Client: The target is a YigZ family protein from a Myxococcales bacterium: MAEIVTVAARSRHEIDKIKGSRFFATVAPAATVDDALALVASLRAEFPDATHHCWAWRGRGRDHYRYSDDGEPSGSAGRPILGAVDGRELADVAVVVTRYYGGTKLGTGGLARAYRLCAVETLARVELVRARTTTEVVLRFDYERSGAVQGVLAAHRLEPIASEYGARVELRVAVPDEELTRFAAALRERTAGQVTVEEARR

The starting minibinder is: VWVDLRGRSNLSRRERRRVLRLKRRALRLVKQGDLEAAIRLVEQQPRNPEVDELLHMLQAAAEHGIPDSAVAAKINFQIGQSERRL

In silico complex, binder last:
Amino acid sequence: MAEIVTVAARSRHEIDKIKGSRFFATVAPAATVDDALALVASLRAEFPDATHHCWAWRGRGRDHYRYSDDGEPSGSAGRPILGAVDGRELADVAVVVTRYYGGTKLGTGGLARAYRLCAVETLARVELVRARTTTEVVLRFDYERSGAVQGVLAAHRLEPIASEYGARVELRVAVPDEELTRFAAALRERTAGQVTVEEARR
Amino acid sequence: VWVDLRGRSNLSRRERRRVLRLKRRALRLVKQGDLEAAIRLVEQQPRNPEVDELLHMLQAAAEHGIPDSAVAAKINFQIGQSERRL
Repeated sequence: MAEIVTVAARSRHEIDKIKGSRFFATVAPAATVDDALALVASLRAEFPDATHHCWAWRGRGRDHYRYSDDGEPSGSAGRPILGAVDGRELADVAVVVTRYYGGTKLGTGGLARAYRLCAVETLARVELVRARTTTEVVLRFDYERSGAVQGVLAAHRLEPIASEYGARVELRVAVPDEELTRFAAALRERTAGQVTVEEARR
Repeated sequence: VWVDLRGRSNLSRRERRRVLRLKRRALRLVKQGDLEAAIRLVEQQPRNPEVDELLHMLQAAAEHGIPDSAVAAKINFQIGQSERRL
């Protein structure tokens, strides 16, 4: 997967009441499930009196997802929310739908439609961005090679995300997957092969 | 120890100007052969990712005997990057 579509920033939207119940969704970029869990926790703190905070997270890849019905009937909330995210082909996104019960039951089908609708309408209003999938690499080289290495980084519009200075320089860089081969080749050419490039585990 | 550089995007314009002036001062000291003075100068500054990186590099250079010319070249390149961020 060389490129994904995600949301640009956190946003919130409330739909019209459904049988007296209020539903609003909060959408945010979430690279990991922990990002999604943090969002949920923040909403529980912000809206402690809400009846439910149902949610879904979609990461990168078909098996990277999580969802919660948060006390709603099984399958009536989290999966509909995830479906809205997947209908837009988004990744690295969390959606939390907060409900205030309004005294009239909606039934399982009605709940599923309400949660999907809230997520769909909120996602329709957010700014989307394209993001490239990346591989983290560690570059190791002598101090004298710094100019050449930085020149290649600049040409690829990359900046190191971490550094370690010892007898040699070590830089950690997140390189878009589709550029990795070209980036490594450029480093070899500019440094006469005097840089090592190794994948780092995230 | 790895210095995390991701916070660089959060520096204010005032902080970026201060870092740029700091790098220029450190470069002059390194070119004069006074790496220890450069370290002392940078150690006295409020910390952020750019200051942390500069300090860590200068300390490593002193520990490992990195030639002043190689250190100076690295700082000079970082100055160019800092100027672009302003």

Consultant: Every structure and binding outcome here is a computer prediction, not a measurement.

Client: Round 1 makes F77->M and Q81->E in binder helix 5, where F77 rests on target Q150 and Q81 grazes it. Is this a poorer binder than the start?

Consultant: No, it is predicted to be about equivalent, so the start remains our reference. The binder docks differently, with neither new residue holding a steady contact, which makes the chemistry hard to judge.

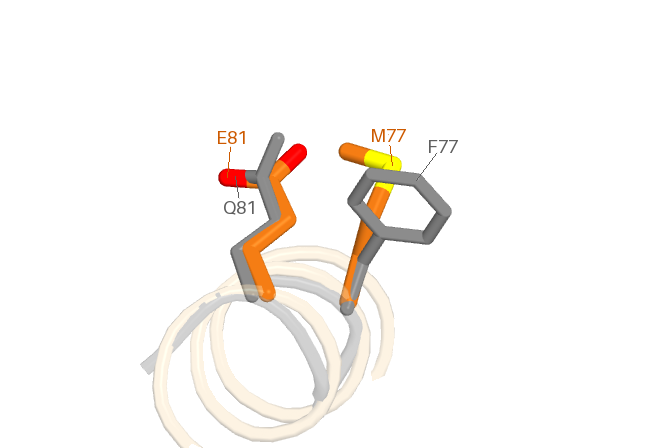
F77->M and Q81->E with the old binder overlaid on the new pose; old side chains are gray, new ones orange, and target residues, when near enough to draw, blue. Dashes in these pictures mark polar contacts in a single prediction; some don't hold up in repeat predictions, and the text doesn't count them.

Client: Round 2 makes L5->F, R8->W, F77->Y and R85->W. Binder L5 lies against target P160, I161 and A162, and both arginines form salt bridges with target E159. Should I worry?

Consultant: Yes, binding is predicted to worsen. F5 keeps the backbone hydrogen bond to target I161 but trades P160 for S163, and Y77 adds target G147. Neither tryptophan finds a steady partner. Lost charge pairing may contribute, but no substitution is isolated.

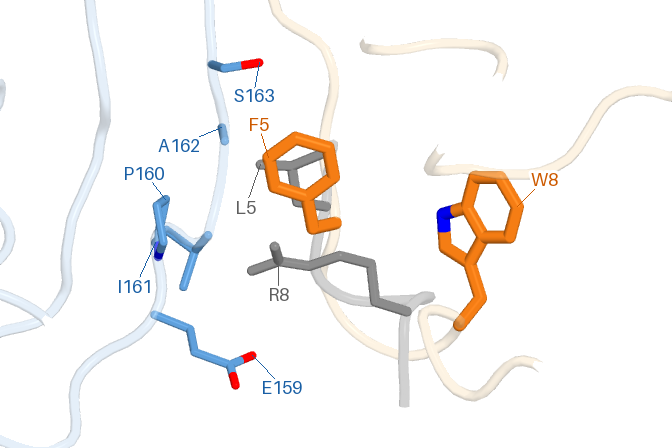
L5->F and R8->W beside target residues E159 through S163.

Client: In round 3, what would you anticipate from L5->N, R6->W, I66->V and A70->K? Binder L5 and R6 touch target I161, I66 touches Y143, and A70 touches E144.

Consultant: A large predicted decline, with no reliable docking arrangement. Polar asparagine may suit leucine's nonpolar contacts poorly, though any of these substitutions could be responsible.

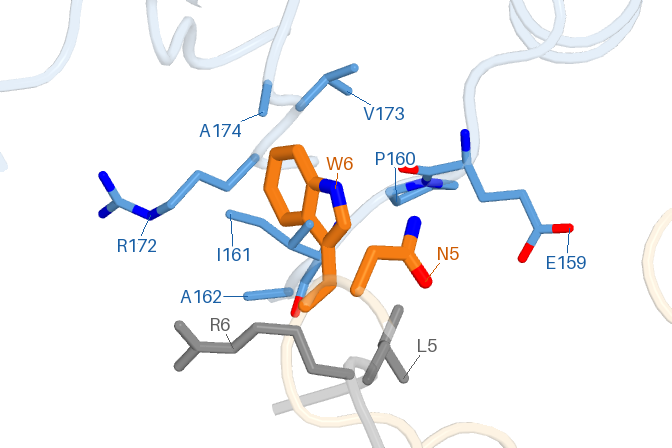
L5->N and R6->W overlaid on the reference pose, near target P160, I161 and R172.

Client: Round 4 combines L5->Q, A60->S, I66->L and F77->I. Binder A60 sits against target Y165 and G166; the others touch the P160 stretch, Y143 and Q150, respectively. A poorer binder?

Consultant: Yes, far poorer in the prediction, and its placement is uncertain. Position 5 again turns polar, which is suggestive but not proof.

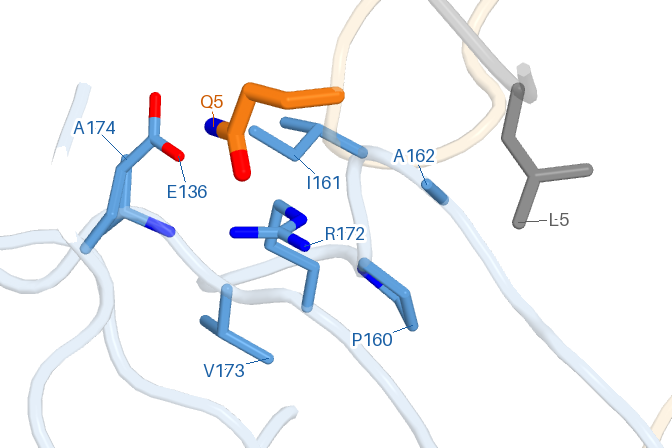
L5->Q overlaid on the reference pose, near target P160, I161 and A162.

Client: Round 5 has M57->I and P67->R. M57, in binder helix 4, leans on target Y165, while loop residue P67 brushes target E144. Might this wreck binding?

Consultant: No, predicted binding hardly moves, and the reference stays. I57 still meets Y165, so another aliphatic side chain seems acceptable there. R67 forms no lasting pair with E144, despite their opposite charges.

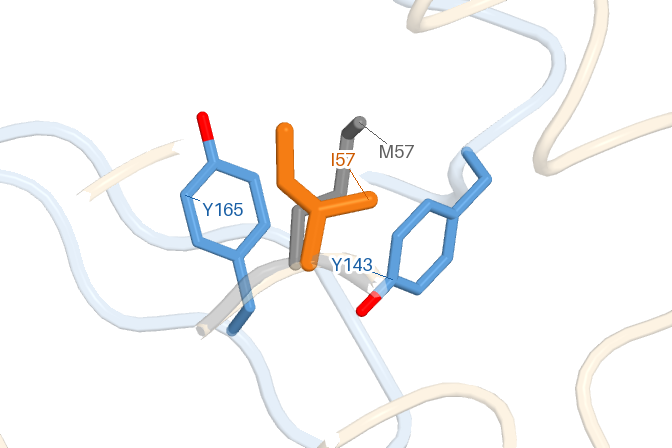
M57->I beside target Y143 and Y165.

Client: Round 6 is R8->G alone. Binder R8 pairs with target E159 and hydrogen-bonds to the P160 backbone. What do you expect?

Consultant: Essentially no predicted change, so we keep the reference. Glycine makes neither interaction, and the binder settles elsewhere. That alternative placement may mask the arginine's contribution.

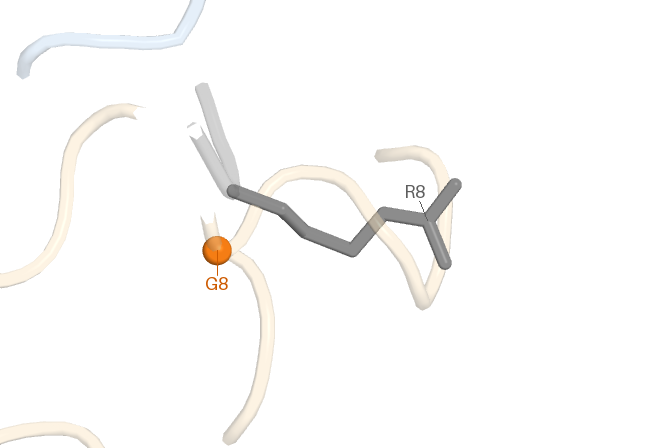
R8->G with the old binder overlaid on the new pose.

Client: Round 7 brings R6->G, E53->Y, A60->L and F77->P. Binder R6 touches target I161, E53 hydrogen-bonds to Y165, A60 adjoins that same tyrosine, and F77 meets Q150. Is binding poorer?

Consultant: Yes, it is predicted to be much poorer, with no dependable pose. Proline could disrupt helix 5, and bulkier residues could crowd Y165; these possibilities can't be separated.

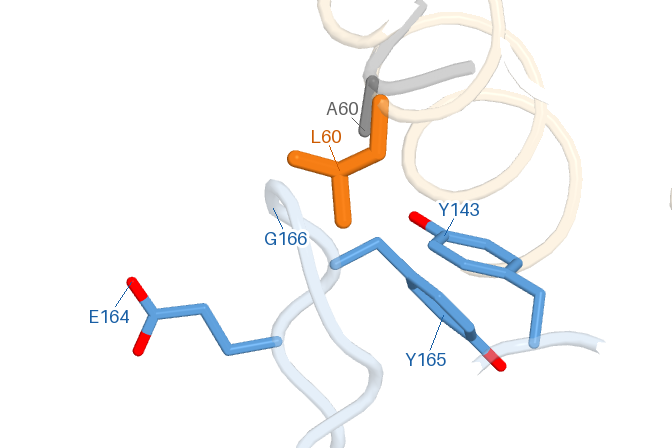
A60->L overlaid on the reference pose, near target Y143, Y165 and G166.

Client: Round 8 is just L5->I, at the binder leucine lying along target P160, I161 and A162. Should I be concerned?

Consultant: Yes, predicted binding weakens. I5 keeps the backbone hydrogen bond to I161 but stops packing against it, and binder R8 loses its links to E159 and P160. Isoleucine branches closer to the backbone, so its shape may fit less well.

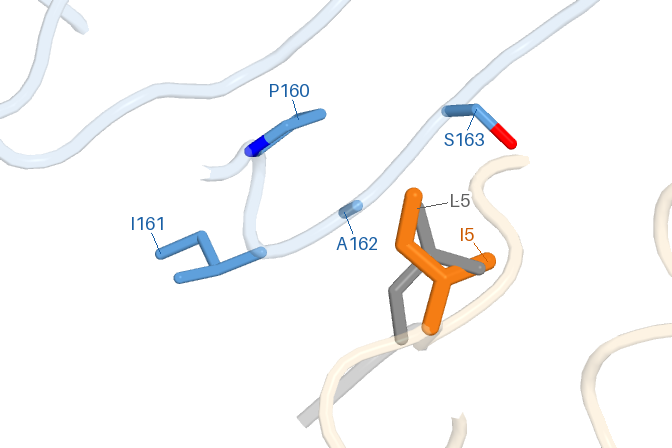
L5->I beside target P160 through S163.

Client: What about D4->I, R8->K, M57->F and A70->Y in round 9? Binder D4 skims target I161 and A162, R8 pairs with E159, M57 meets Y165, and A70 meets E144.

Consultant: I expect a decline. The binder repositions, I4 just reaches target V197, and the other new residues lack stable contacts. Retaining position 8's charge doesn't preserve the salt bridge in this combination.

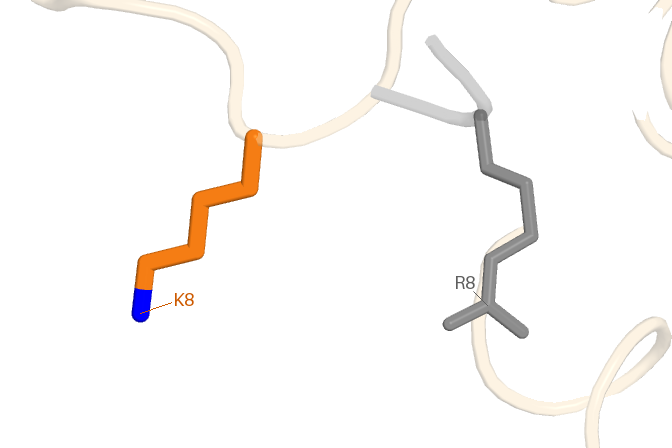
R8->K with the old binder overlaid on the new pose.

Client: Round 10 makes W2->I, P67->S, A70->G and Q81->F. Binder W2 spreads across target residues including V138, E164 and R172. P67 and A70 lie by target E144, and Q81 by Q150. Is this variant poorer?

Consultant: No, it is predicted to bind better and becomes the reference. I2 retains only target E164, but S67 hydrogen-bonds to E144, and F81 lies against L153, E159 and P160. G70 scarcely touches the target. Binder E53 gains a hydrogen bond to target S163, and K74 gains one to Y165. Helix 5 may seat more closely, though no single substitution earns the credit.

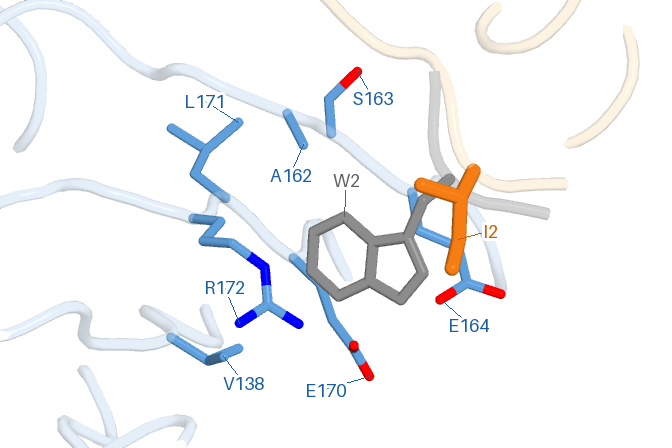
W2->I among target V138, E164, R172 and their neighbors.

Client: Round 11 adds V3->I and H56->S. Binder V3 bonds backbone to backbone with target S163, and H56 only grazes target Y165. Any cause for worry?

Consultant: No, these should enhance predicted binding, and both enter the reference. I3 keeps the backbone bond and S56 remains marginal, so the contacts don't explain the gain.

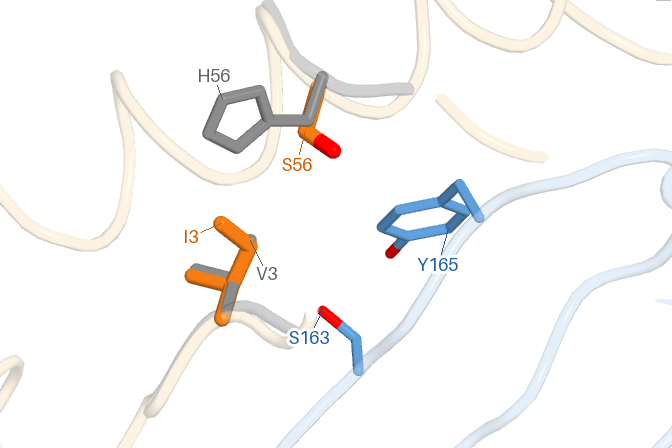
V3->I and H56->S beside target S163 and Y165.

Client: Round 12 tries V1->L, M57->Y, K74->F and R84->K. Binder M57 now touches target Y143 and Y165, and K74 sits among Y143, S146, Y165 and V169. V1 and R84 make only glancing contact. Your expectation?

Consultant: A decline in predicted binding. Of those partners, Y57 and F74 keep only Y165, and position 74 loses its hydrogen bond. Binder K84 lies near the similarly charged target R157, and the bonds from binder E53 to S163 and S67 to E144 disappear. Lost polar contacts plausibly contribute.

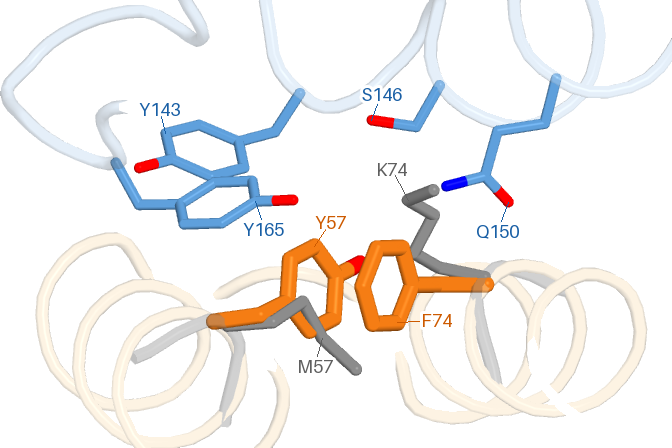
K74->F and M57->Y with the old binder overlaid on the new pose, near target Y143, S146, Q150 and Y165.

Client: Round 13 makes I2->R, E53->Q, M57->F and N76->L. Binder I2 touches target E164, E53 bonds to S163 and Y165, M57 meets Y143 and Y165, and N76 skims Q150. A poorer binder?

Consultant: Yes, predicted to be far poorer. The pose shifts, and binder R2 sits near target R172, where like charges may repel. F57 keeps both tyrosines, but Q53 loses S163, and binder S67 and K74 lose their hydrogen bonds. The blame could be shared.

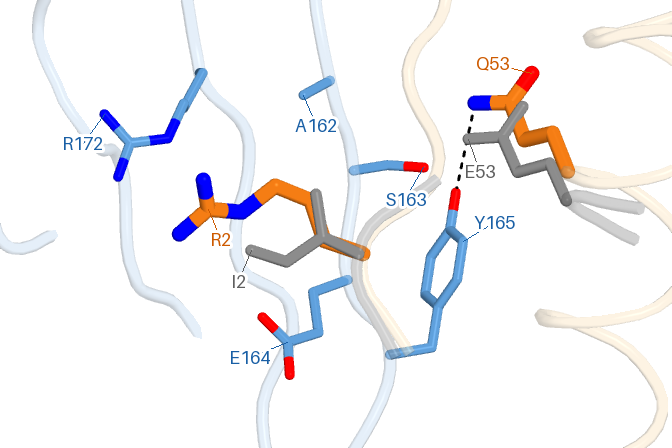
I2->R and E53->Q near target S163, E164, Y165 and R172.

Client: Round 14 has I66->P and F77->Y. Binder I66 rests on target Y143, while F77 now nestles among target S146, V149, Q150, L153, P160 and L171. Should I worry?

Consultant: Yes, binding is predicted to weaken. The binder docks another way, and both positions lose steady contact. A hydroxyl may be unwelcome in that largely nonpolar pocket, or proline may reshape the loop.

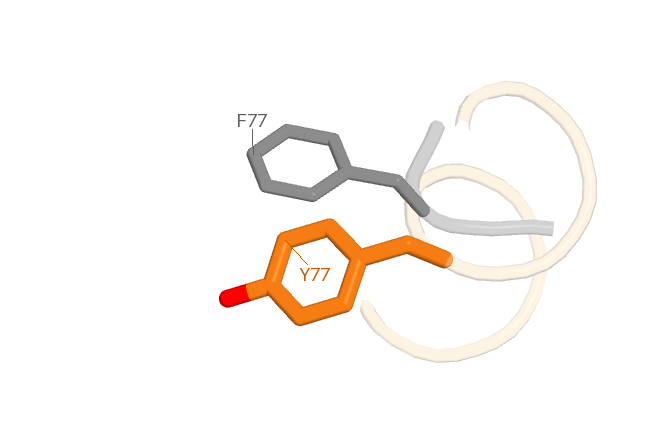
F77->Y with the old binder overlaid on the new pose.

Client: Round 15 tests R8->W alone, where binder R8 still engages target E159 and P160. What do you anticipate?

Consultant: A steep predicted decline, without a trustworthy pose. Since glycine was tolerated in the starting design, tryptophan's bulk may matter more than the missing charge, although the backgrounds differ.

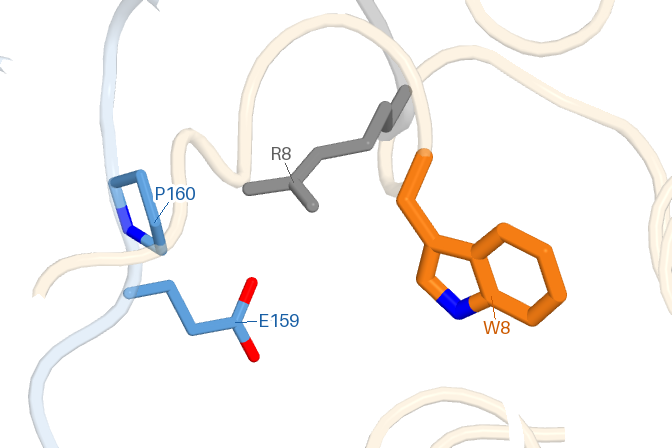
R8->W overlaid on the reference pose, beside target E159 and P160.

Client: Round 16 revisits L5->I in the current reference, with binder L5 still along target P160, I161 and A162. Is it poorer?

Consultant: Yes, the prediction is again poorer. This time I5 retains all of leucine's partners and the backbone bond, so lost contacts can't explain it. I infer a subtler preference for leucine's shape or helix-forming tendency.

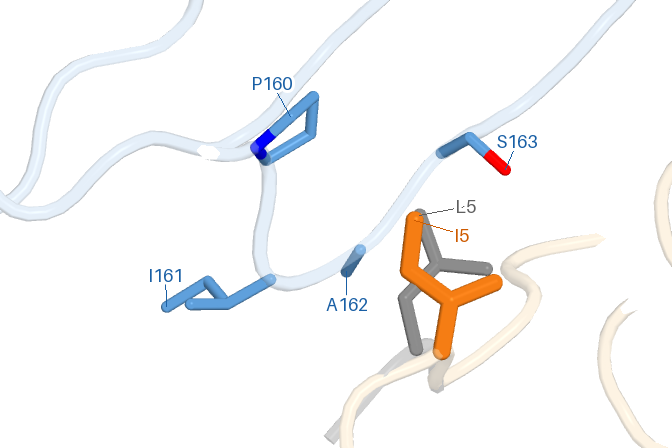
L5->I beside target P160, I161, A162 and S163.

Client: Round 17 is K74->H. Binder K74 touches target Y143, S146 and V169 and hydrogen-bonds to Y165. Could this wreck binding?

Consultant: No, binding is predicted to improve, making this the reference. H74 keeps those partners, reaches target F141 and adds a hydrogen bond to S146. Its ring probably suits the aromatic surroundings while offering polar atoms that round 12's phenylalanine lacks.

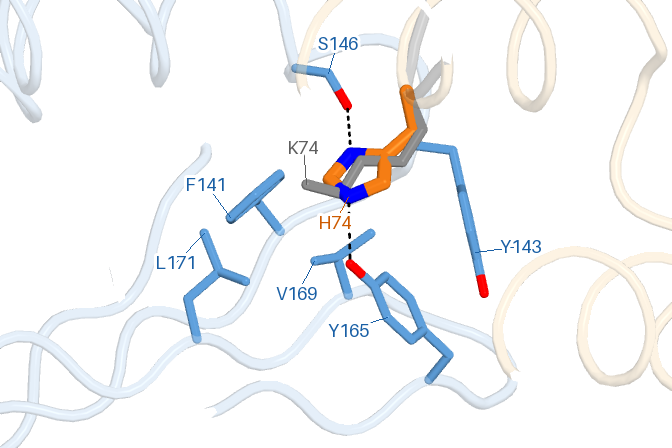
K74->H among target F141, Y143, S146, Y165 and V169.

Client: Round 18 is F81->D, replacing the binder ring against target L153, E159 and P160. What would you expect?

Consultant: Essentially unchanged predicted binding, and the reference stays. D81 sits near the likewise negative E159, and binder R8 loses its salt bridge, so the contacts don't explain this tolerance. F81 seems dispensable here.

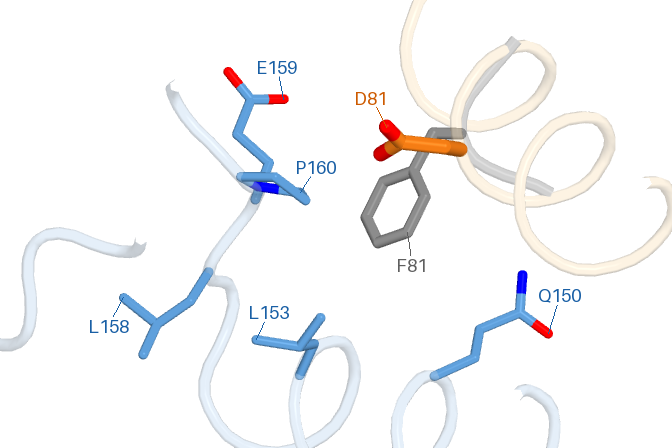
F81->D near target L153, E159 and P160.

Client: Which design is best overall?

Consultant: The round 17 design, carrying W2->I, V3->I, H56->S, P67->S, A70->G, K74->H and Q81->F. It is predicted to bind far better than the start, with a confidently modelled interface: VIIDLRGRSNLSRRERRRVLRLKRRALRLVKQGDLEAAIRLVEQQPRNPEVDELLSMLQAAAEHGISDSGVAAHINFQIGFSERRL

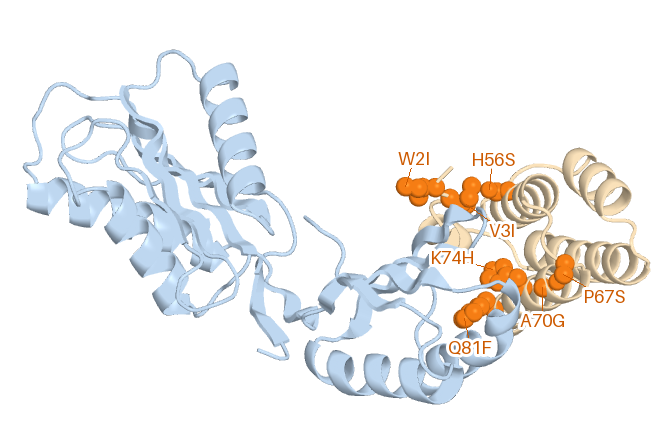
The final complex, with the target pale blue, the binder pale orange and side chains that differ from the start as orange spheres.

Client: So what does this target want from a binder?

Consultant: The predictions favor backbone pairing from binder positions 3 and 5 to target S163 and I161, with leucine at 5. They favor histidine at binder 74, a ring that can hydrogen-bond to target S146 and Y165. The best design also puts nonpolar F77 into the pocket by target V149, L153 and L171, surrounds target Y165 with E53, aliphatic M57 and small A60, and offers I66 and S67 to target Y143 and E144. Those preferences are less certain, because they come from combined substitutions.

Binder R8 and R85 pair with target E159, though R8's salt bridge seems expendable, and position 81 is forgiving. The clearest things to avoid are isoleucine at 5 and tryptophan at 8. More tentatively, the predictions disfavor polar residues at 5, aromatics at 57, tyrosine or proline at 77, and positive charge near target R157 or R172.